Designing a minibinder against a streptococcal acetyltransferase

The target is a putative GNAT-family acetyltransferase from Streptococcus: MLYREIQDSDIERLEELYQKEKWTSFKSHMIQSLKDKSHWVIAEEDGNICGFARYITDGVLTVYLCELIVATDFRQQGIGRSLIQEIFSRHVGLRIDLASFNDDFYDRLSFRKIGSAYRNYGERNTDS

The starting binder is: NEEKTFTKRIEGATITIIIRDGRSLIIVKRDRDEDDLELYKTNQKLRREAERVLRENGLEYKPQ

All structures here are computed, and the effect of each replacement is inferred from those predictions rather than measured.

What does L46A+Q64V do to the starting binder? Predicted binding is weaker. The pair shrinks a leucine in the binder's helix and makes its last residue nonpolar. Neither version settles convincingly on the target, so contacts cannot explain the difference, and the starting sequence stays.

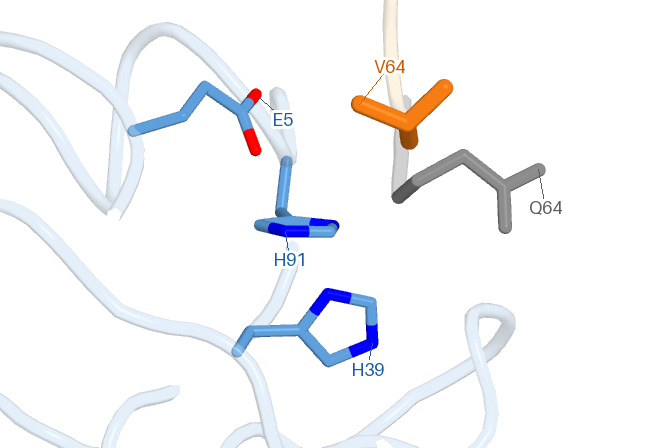
Q64V near target E5, H39 and H91, with the old side chain gray, the new one orange and target residues blue. The close-ups each come from a single predicted structure, whose polar contacts are dashed; some don't hold up in repeat predictions, and the text doesn't count them.

How does L25M+L39M fare? Predicted binding is stronger, and this becomes the best design so far. The binder now has a definite placement: M25, on its third strand, rests against target Q85, while M39, on its helix, meets target L61, L94 and R95. Methionine is longer and more flexible than leucine and may fit these surfaces more easily, though neither replacement can be credited alone.

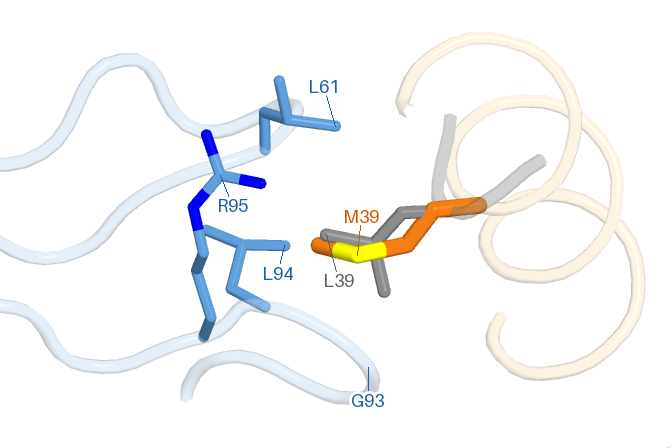
L39M with target L61, G93, L94 and R95.

What happens with M25L+P63A? The prediction is for weaker binding, so both are dropped. Leucine at binder position 25 still lies against target Q85. In the binder's tail, however, P63 had a hydrogen bond involving the backbone with target H91, whereas alanine only grazes target R90. Binder M39 also loses target L94. A looser tail could be responsible, but so could the leucine.

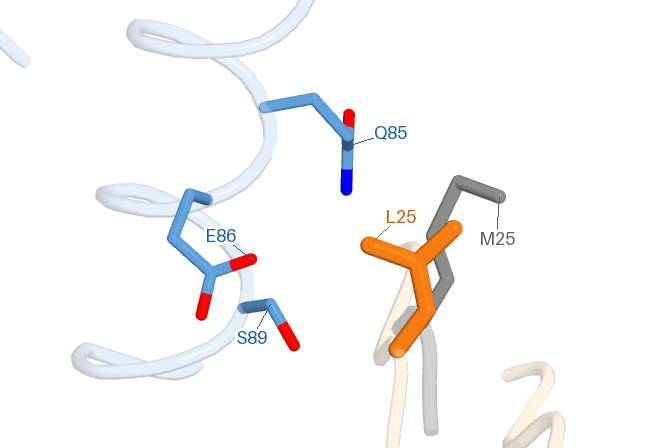
M25L with target Q85, E86 and S89.

What about L46I alone? Predicted binding is far weaker, and leucine stays. Binder L46 only brushes target V92 and G93, yet with isoleucine there is no reliable placement at all. So light a contact hardly explains this. Isoleucine branches closer to the backbone and may disturb the helix or its fit against the rest of the binder.

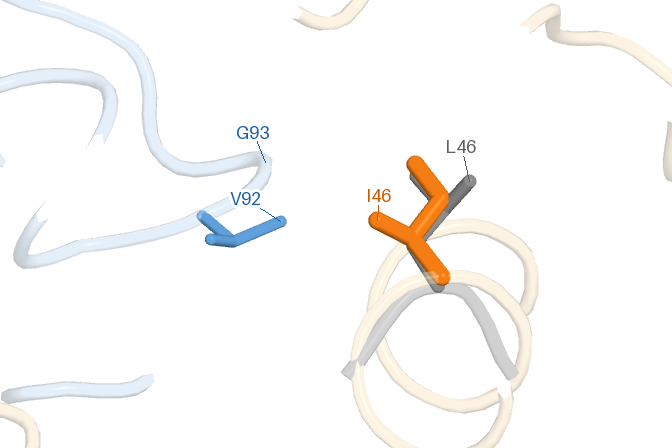
L46I with target V92 and G93.

How does M39W+K62E compare? It gives much weaker predicted binding and is set aside. Binder M39 lay against target L61, L94 and R95, and binder K62 just reached target R90, but the new complex is too uncertain to read. A rigid tryptophan may be too bulky for the space methionine fills, although the accompanying charge reversal prevents a firm conclusion.

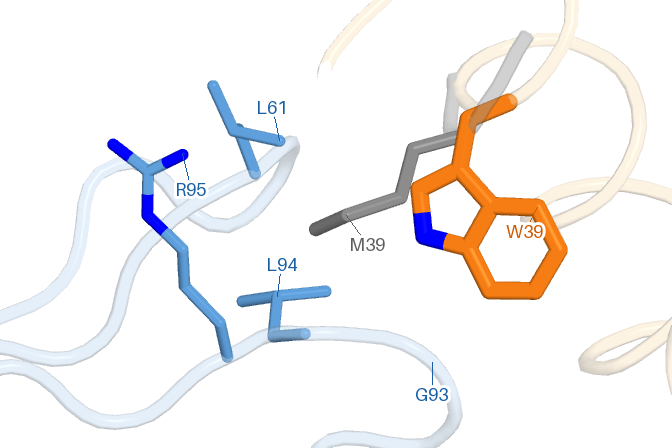
M39W with target L61, G93, L94 and R95.

What comes of S24Q+I26T? Predicted binding falls sharply, no dependable placement remains, and neither is kept. Binder S24 had only skimmed target S89. Binder I26 did more, forming backbone hydrogen bonds with target Q85 and S89 and nestling against S89 and V92. Threonine is smaller and more polar, so a poorer nonpolar fit is plausible, with glutamine's share unknown.

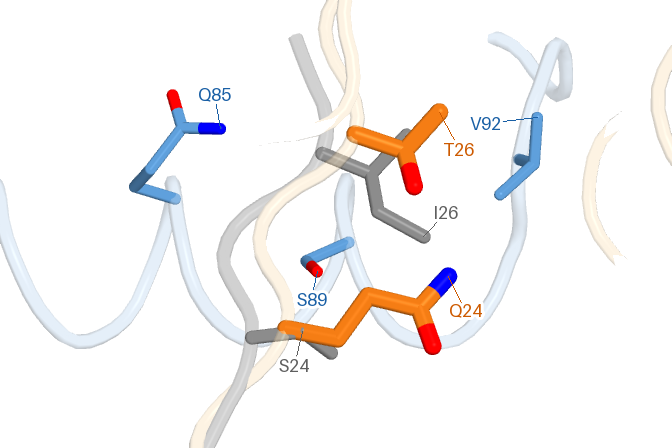
S24Q+I26T with target Q85, S89 and V92.

What is the effect of L37D? Binding is predicted to be weaker, and the replacement is discarded. Binder L37 has no consistent contact with the target, so the interface does not explain why the placement becomes uncertain. Aspartate forms helices poorly and adds charge to an already acidic stretch, which may unsettle the binder itself.

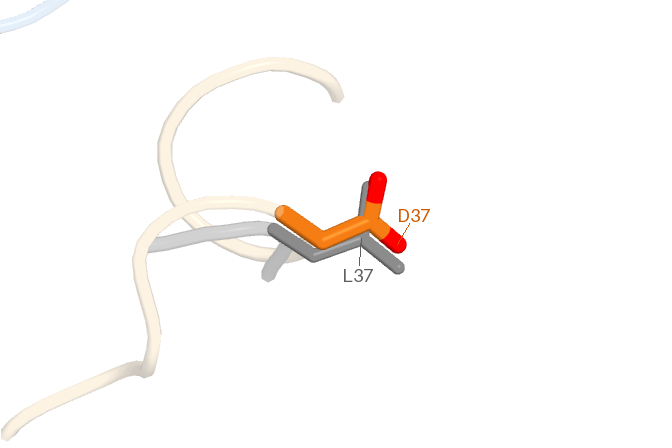
L37D, with no target residue close enough to draw.

And I26F+N43S? Predicted binding is far weaker, with no clear placement, so the best design so far stands. Besides enlarging binder I26 beside target S89 and V92, this shortens binder N43, which hydrogen-bonds to the backbone of target V60 and G93. The aromatic ring may crowd the strand, serine may fall short of those backbone groups, or both.

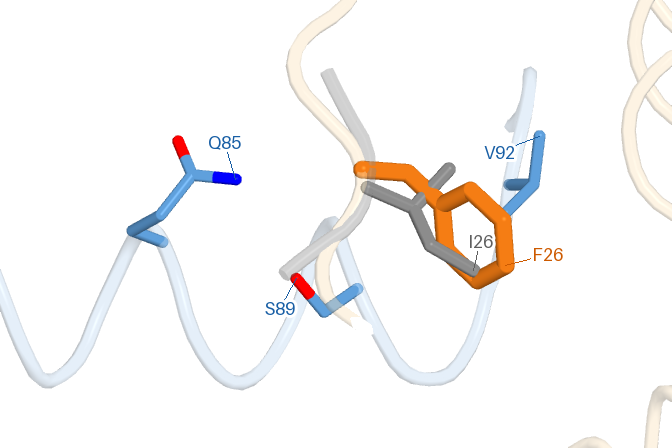
I26F with target Q85, S89 and V92.

Where does D36E lead? To stronger predicted binding, making this the best design so far, with M25 and M39 retained. Both acids at this binder position lean on target L61 and form a salt bridge with target R95. Binder M39 even loses its contact with target L94, so the contacts alone do not account for the gain. Glutamate's longer reach and greater liking for helices may support the same salt bridge more comfortably.

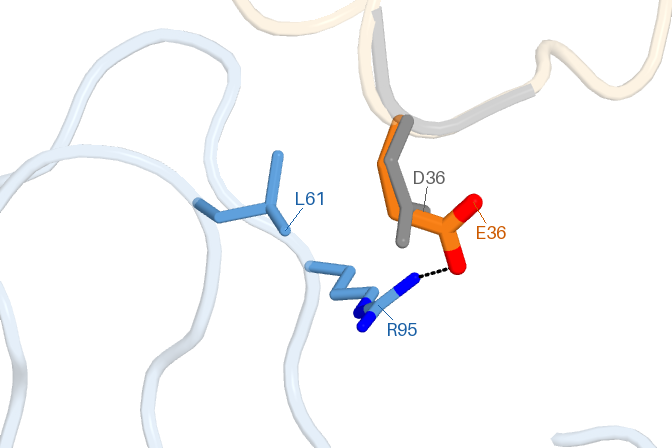
D36E with target L61 and R95.

What does P63D do? Predicted binding is about the same, and proline stays. Either residue at this point in the binder's tail only grazes target R90 and H91, and the new negative charge forms no salt bridge with the arginine. Binder Q64 slips off target H39 and R90, apparently at little net cost.

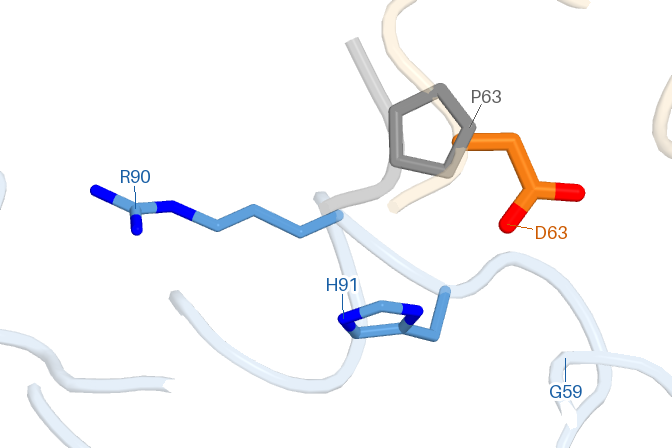
P63D with target G59, R90 and H91.

How does M25L+R30M turn out? Much weaker binding is predicted, and the pair is dropped. Binder M25 lay against target Q85, and binder R30, on the same strand, hydrogen-bonded to the backbone of target G93. The new design has no trustworthy placement. Methionine cannot replace arginine's hydrogen-bond donors, a likely cost, but M25L has now appeared in two setbacks and may contribute.

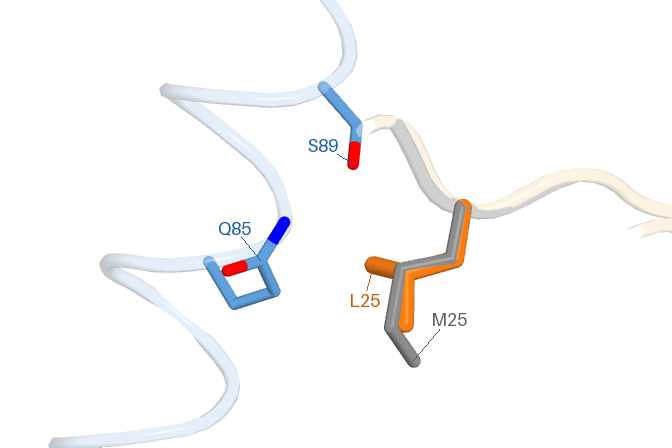
M25L with target Q85 and S89, the variant laid onto the earlier design's pose.

What about K62I? Predicted binding is essentially unchanged, and it is not adopted. Binder K62 makes only glancing contact with target R90, and isoleucine finds no lasting partner. The positive charge here seems to contribute little.

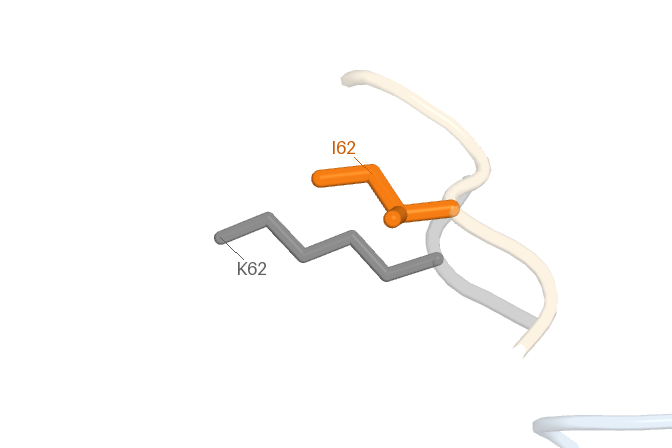
K62I, with no target residue close enough to draw.

And K62R? Again predicted binding holds level, so lysine remains. Arginine keeps the charge but gives up the faint contact with target R90 and gains no steady one. With three different side chains performing alike, this binder position appears peripheral.

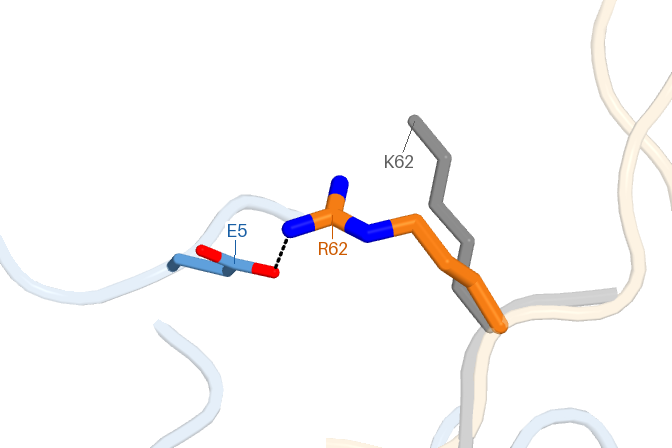
K62R with target E5.

What follows from S24P+P63L? Predicted binding strengthens, and both join the best design so far. Binder P24 lightly touches target S89, where serine had no steady contact in the preceding best design. Binder L63 sits against target V92, a natural nonpolar partner, whereas proline only brushed R90 and H91.

The rest of the tail rearranges too. Binder Y61 gives up its packing and backbone hydrogen bond with target V92 and hydrogen-bonds to target E86. Binder Q64 leaves target H39, rests on H91 and gains a backbone-to-backbone hydrogen bond with R90. Leucine may anchor this arrangement, though P24 could share the credit.

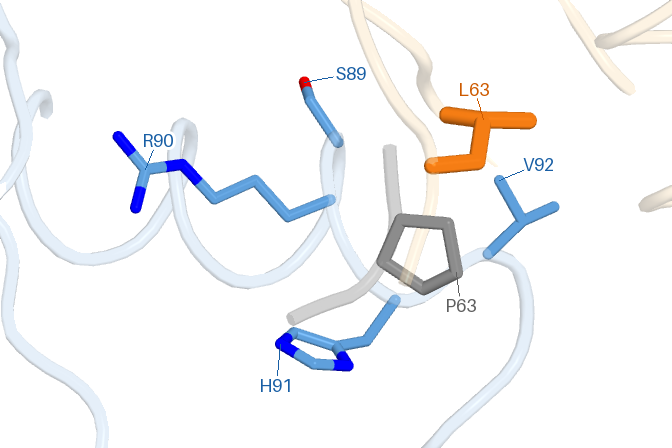
P63L with target S89, R90, H91 and V92.

What happens with L63M? Predicted binding weakens, so leucine is retained. Methionine loses the contact with target V92 and merely skims R90 and H91. Binder Y61 loses its hydrogen bond to target E86, and binder Q64 loses both its backbone bond and its packing with target R90. This single replacement suggests that leucine's branched shape, beyond being nonpolar, helps hold the tail in place.

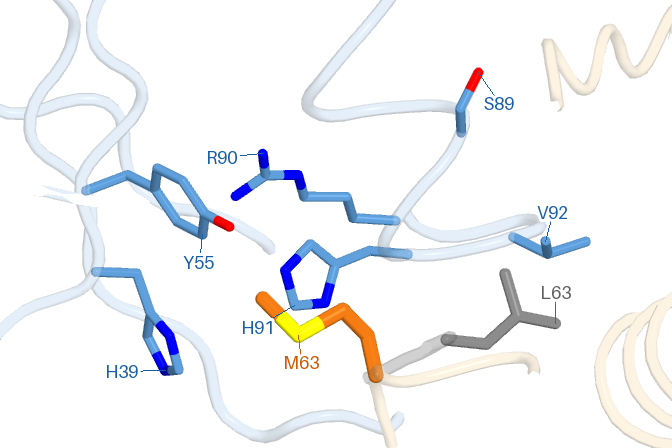
L63M with target H39, Y55, S89, R90, H91 and V92.

How does R23K+R30Y fare? Predicted binding is far weaker, the placement becomes uncertain, and both arginines stay. Binder R23 only brushed target L2 and Y3, while binder R30 supplied the hydrogen bond to the backbone of target G93. Like methionine, tyrosine may be unable to reproduce that bond, but R30 was never replaced alone.

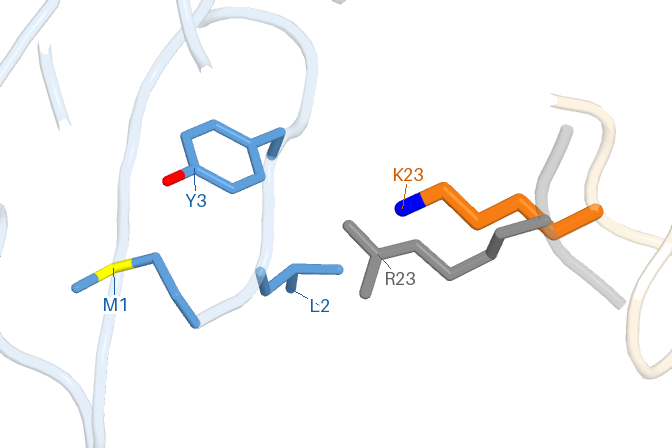
R23K with target M1, L2 and Y3.

What is the result of E34F? There is no clear change in predicted binding, and glutamate stays. This binder loop position has no regular contact with the target as either an acid or an aromatic, so the ring apparently finds nothing to cover. Binder M39 loses its contact with target L61 without an evident penalty.

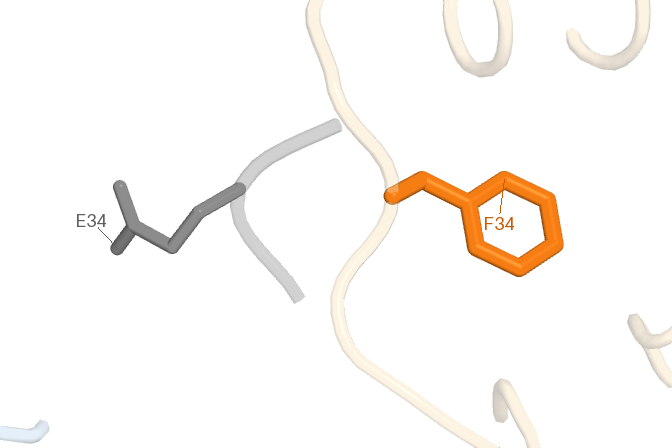
E34F, with the old binder laid onto the new pose and no target residue close enough to draw.

What about N43H+L46V? The pair makes predicted binding much weaker and is not kept. Binder N43 had lain against target G93 and hydrogen-bonded to the backbone of V60 and G93, while binder L46 grazed target V92. No convincing placement survives. Histidine may not match asparagine's bonding geometry, and valine branches near the backbone like the isoleucine tried here earlier, so either could be the cause.

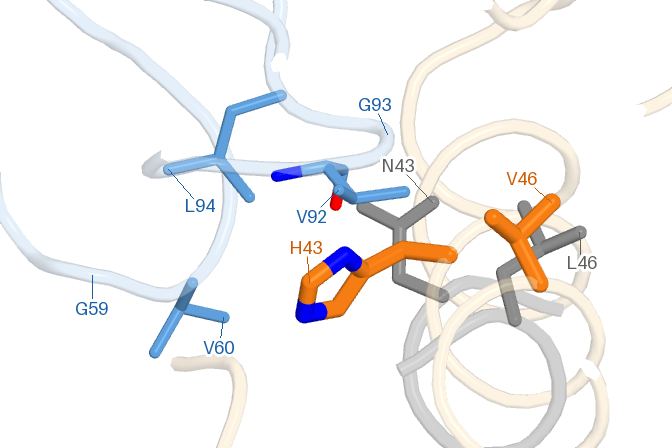
N43H+L46V with target G59, V60, V92, G93 and L94.

What does Q64Y do? Predicted binding is stronger, and tyrosine is carried forward. Like glutamine, it lies against target R90 and H91 and keeps the backbone-to-backbone hydrogen bond with R90. It also packs against target H39 and hydrogen-bonds to target E5. A broad ring tipped with a hydroxyl seems well suited to a patch of histidines and arginine with an acid in reach.

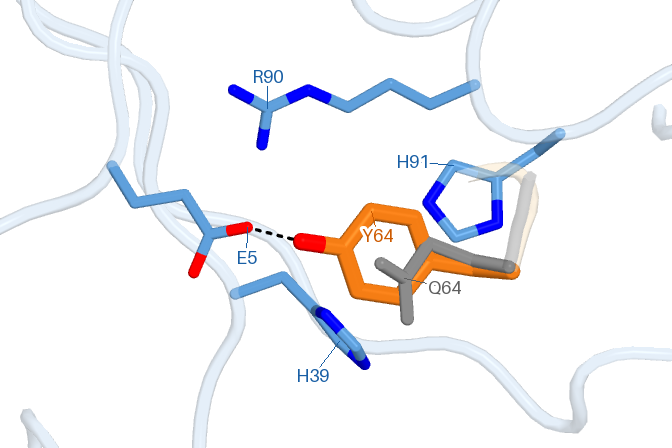
Q64Y with target E5, H39, R90 and H91.

The best design overall carries S24P+L25M+D36E+L39M+P63L+Q64Y. Its modelled interface is confident, and its predicted binding is far stronger than that of the start.

Its sequence is: NEEKTFTKRIEGATITIIIRDGRPMIIVKRDRDEDELEMYKTNQKLRREAERVLRENGLEYKLY

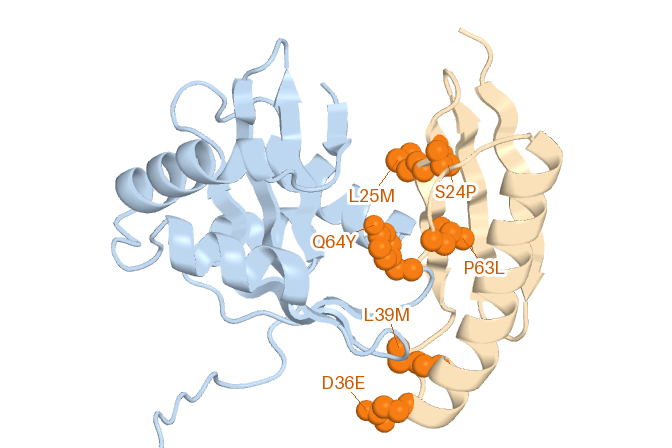
The whole final complex, with the target pale blue, the binder pale orange and the side chains that differ from the start as orange spheres.

What does this target want from a binder? The predictions favor a strand, a helix and a tail gathered around target residues 85 to 95 and the loop holding V60 and L61. On the binder's strand, they favor M25 against target Q85, a branched nonpolar I26 against S89 and V92 with backbone bonds to Q85 and S89, and R30 donating a hydrogen bond to the G93 backbone. In the following loop, binder D33 pairs with target R112.

On the binder's helix, they favor glutamate at 36 for target R95, flexible M39 against L61 and R95, Y40 against V60, and the small amide of N43 for the backbone of V60 and G93. In the tail, they favor Y61 bonding to target E86 and the R90 backbone, leucine at 63 against V92, and tyrosine at 64 among E5, H39, R90 and H91.

The predictions argue against methionine at binder position 63, and against isoleucine at 46 or aspartate at 37, even though those two helix positions have little or no target contact. Replacing I26, R30 or N43, returning to leucine at 25, or putting tryptophan at 39 also looks risky, though each was tried only in a pair. Positions 34 and 62 tolerate the single replacements tried but offer no predicted gain.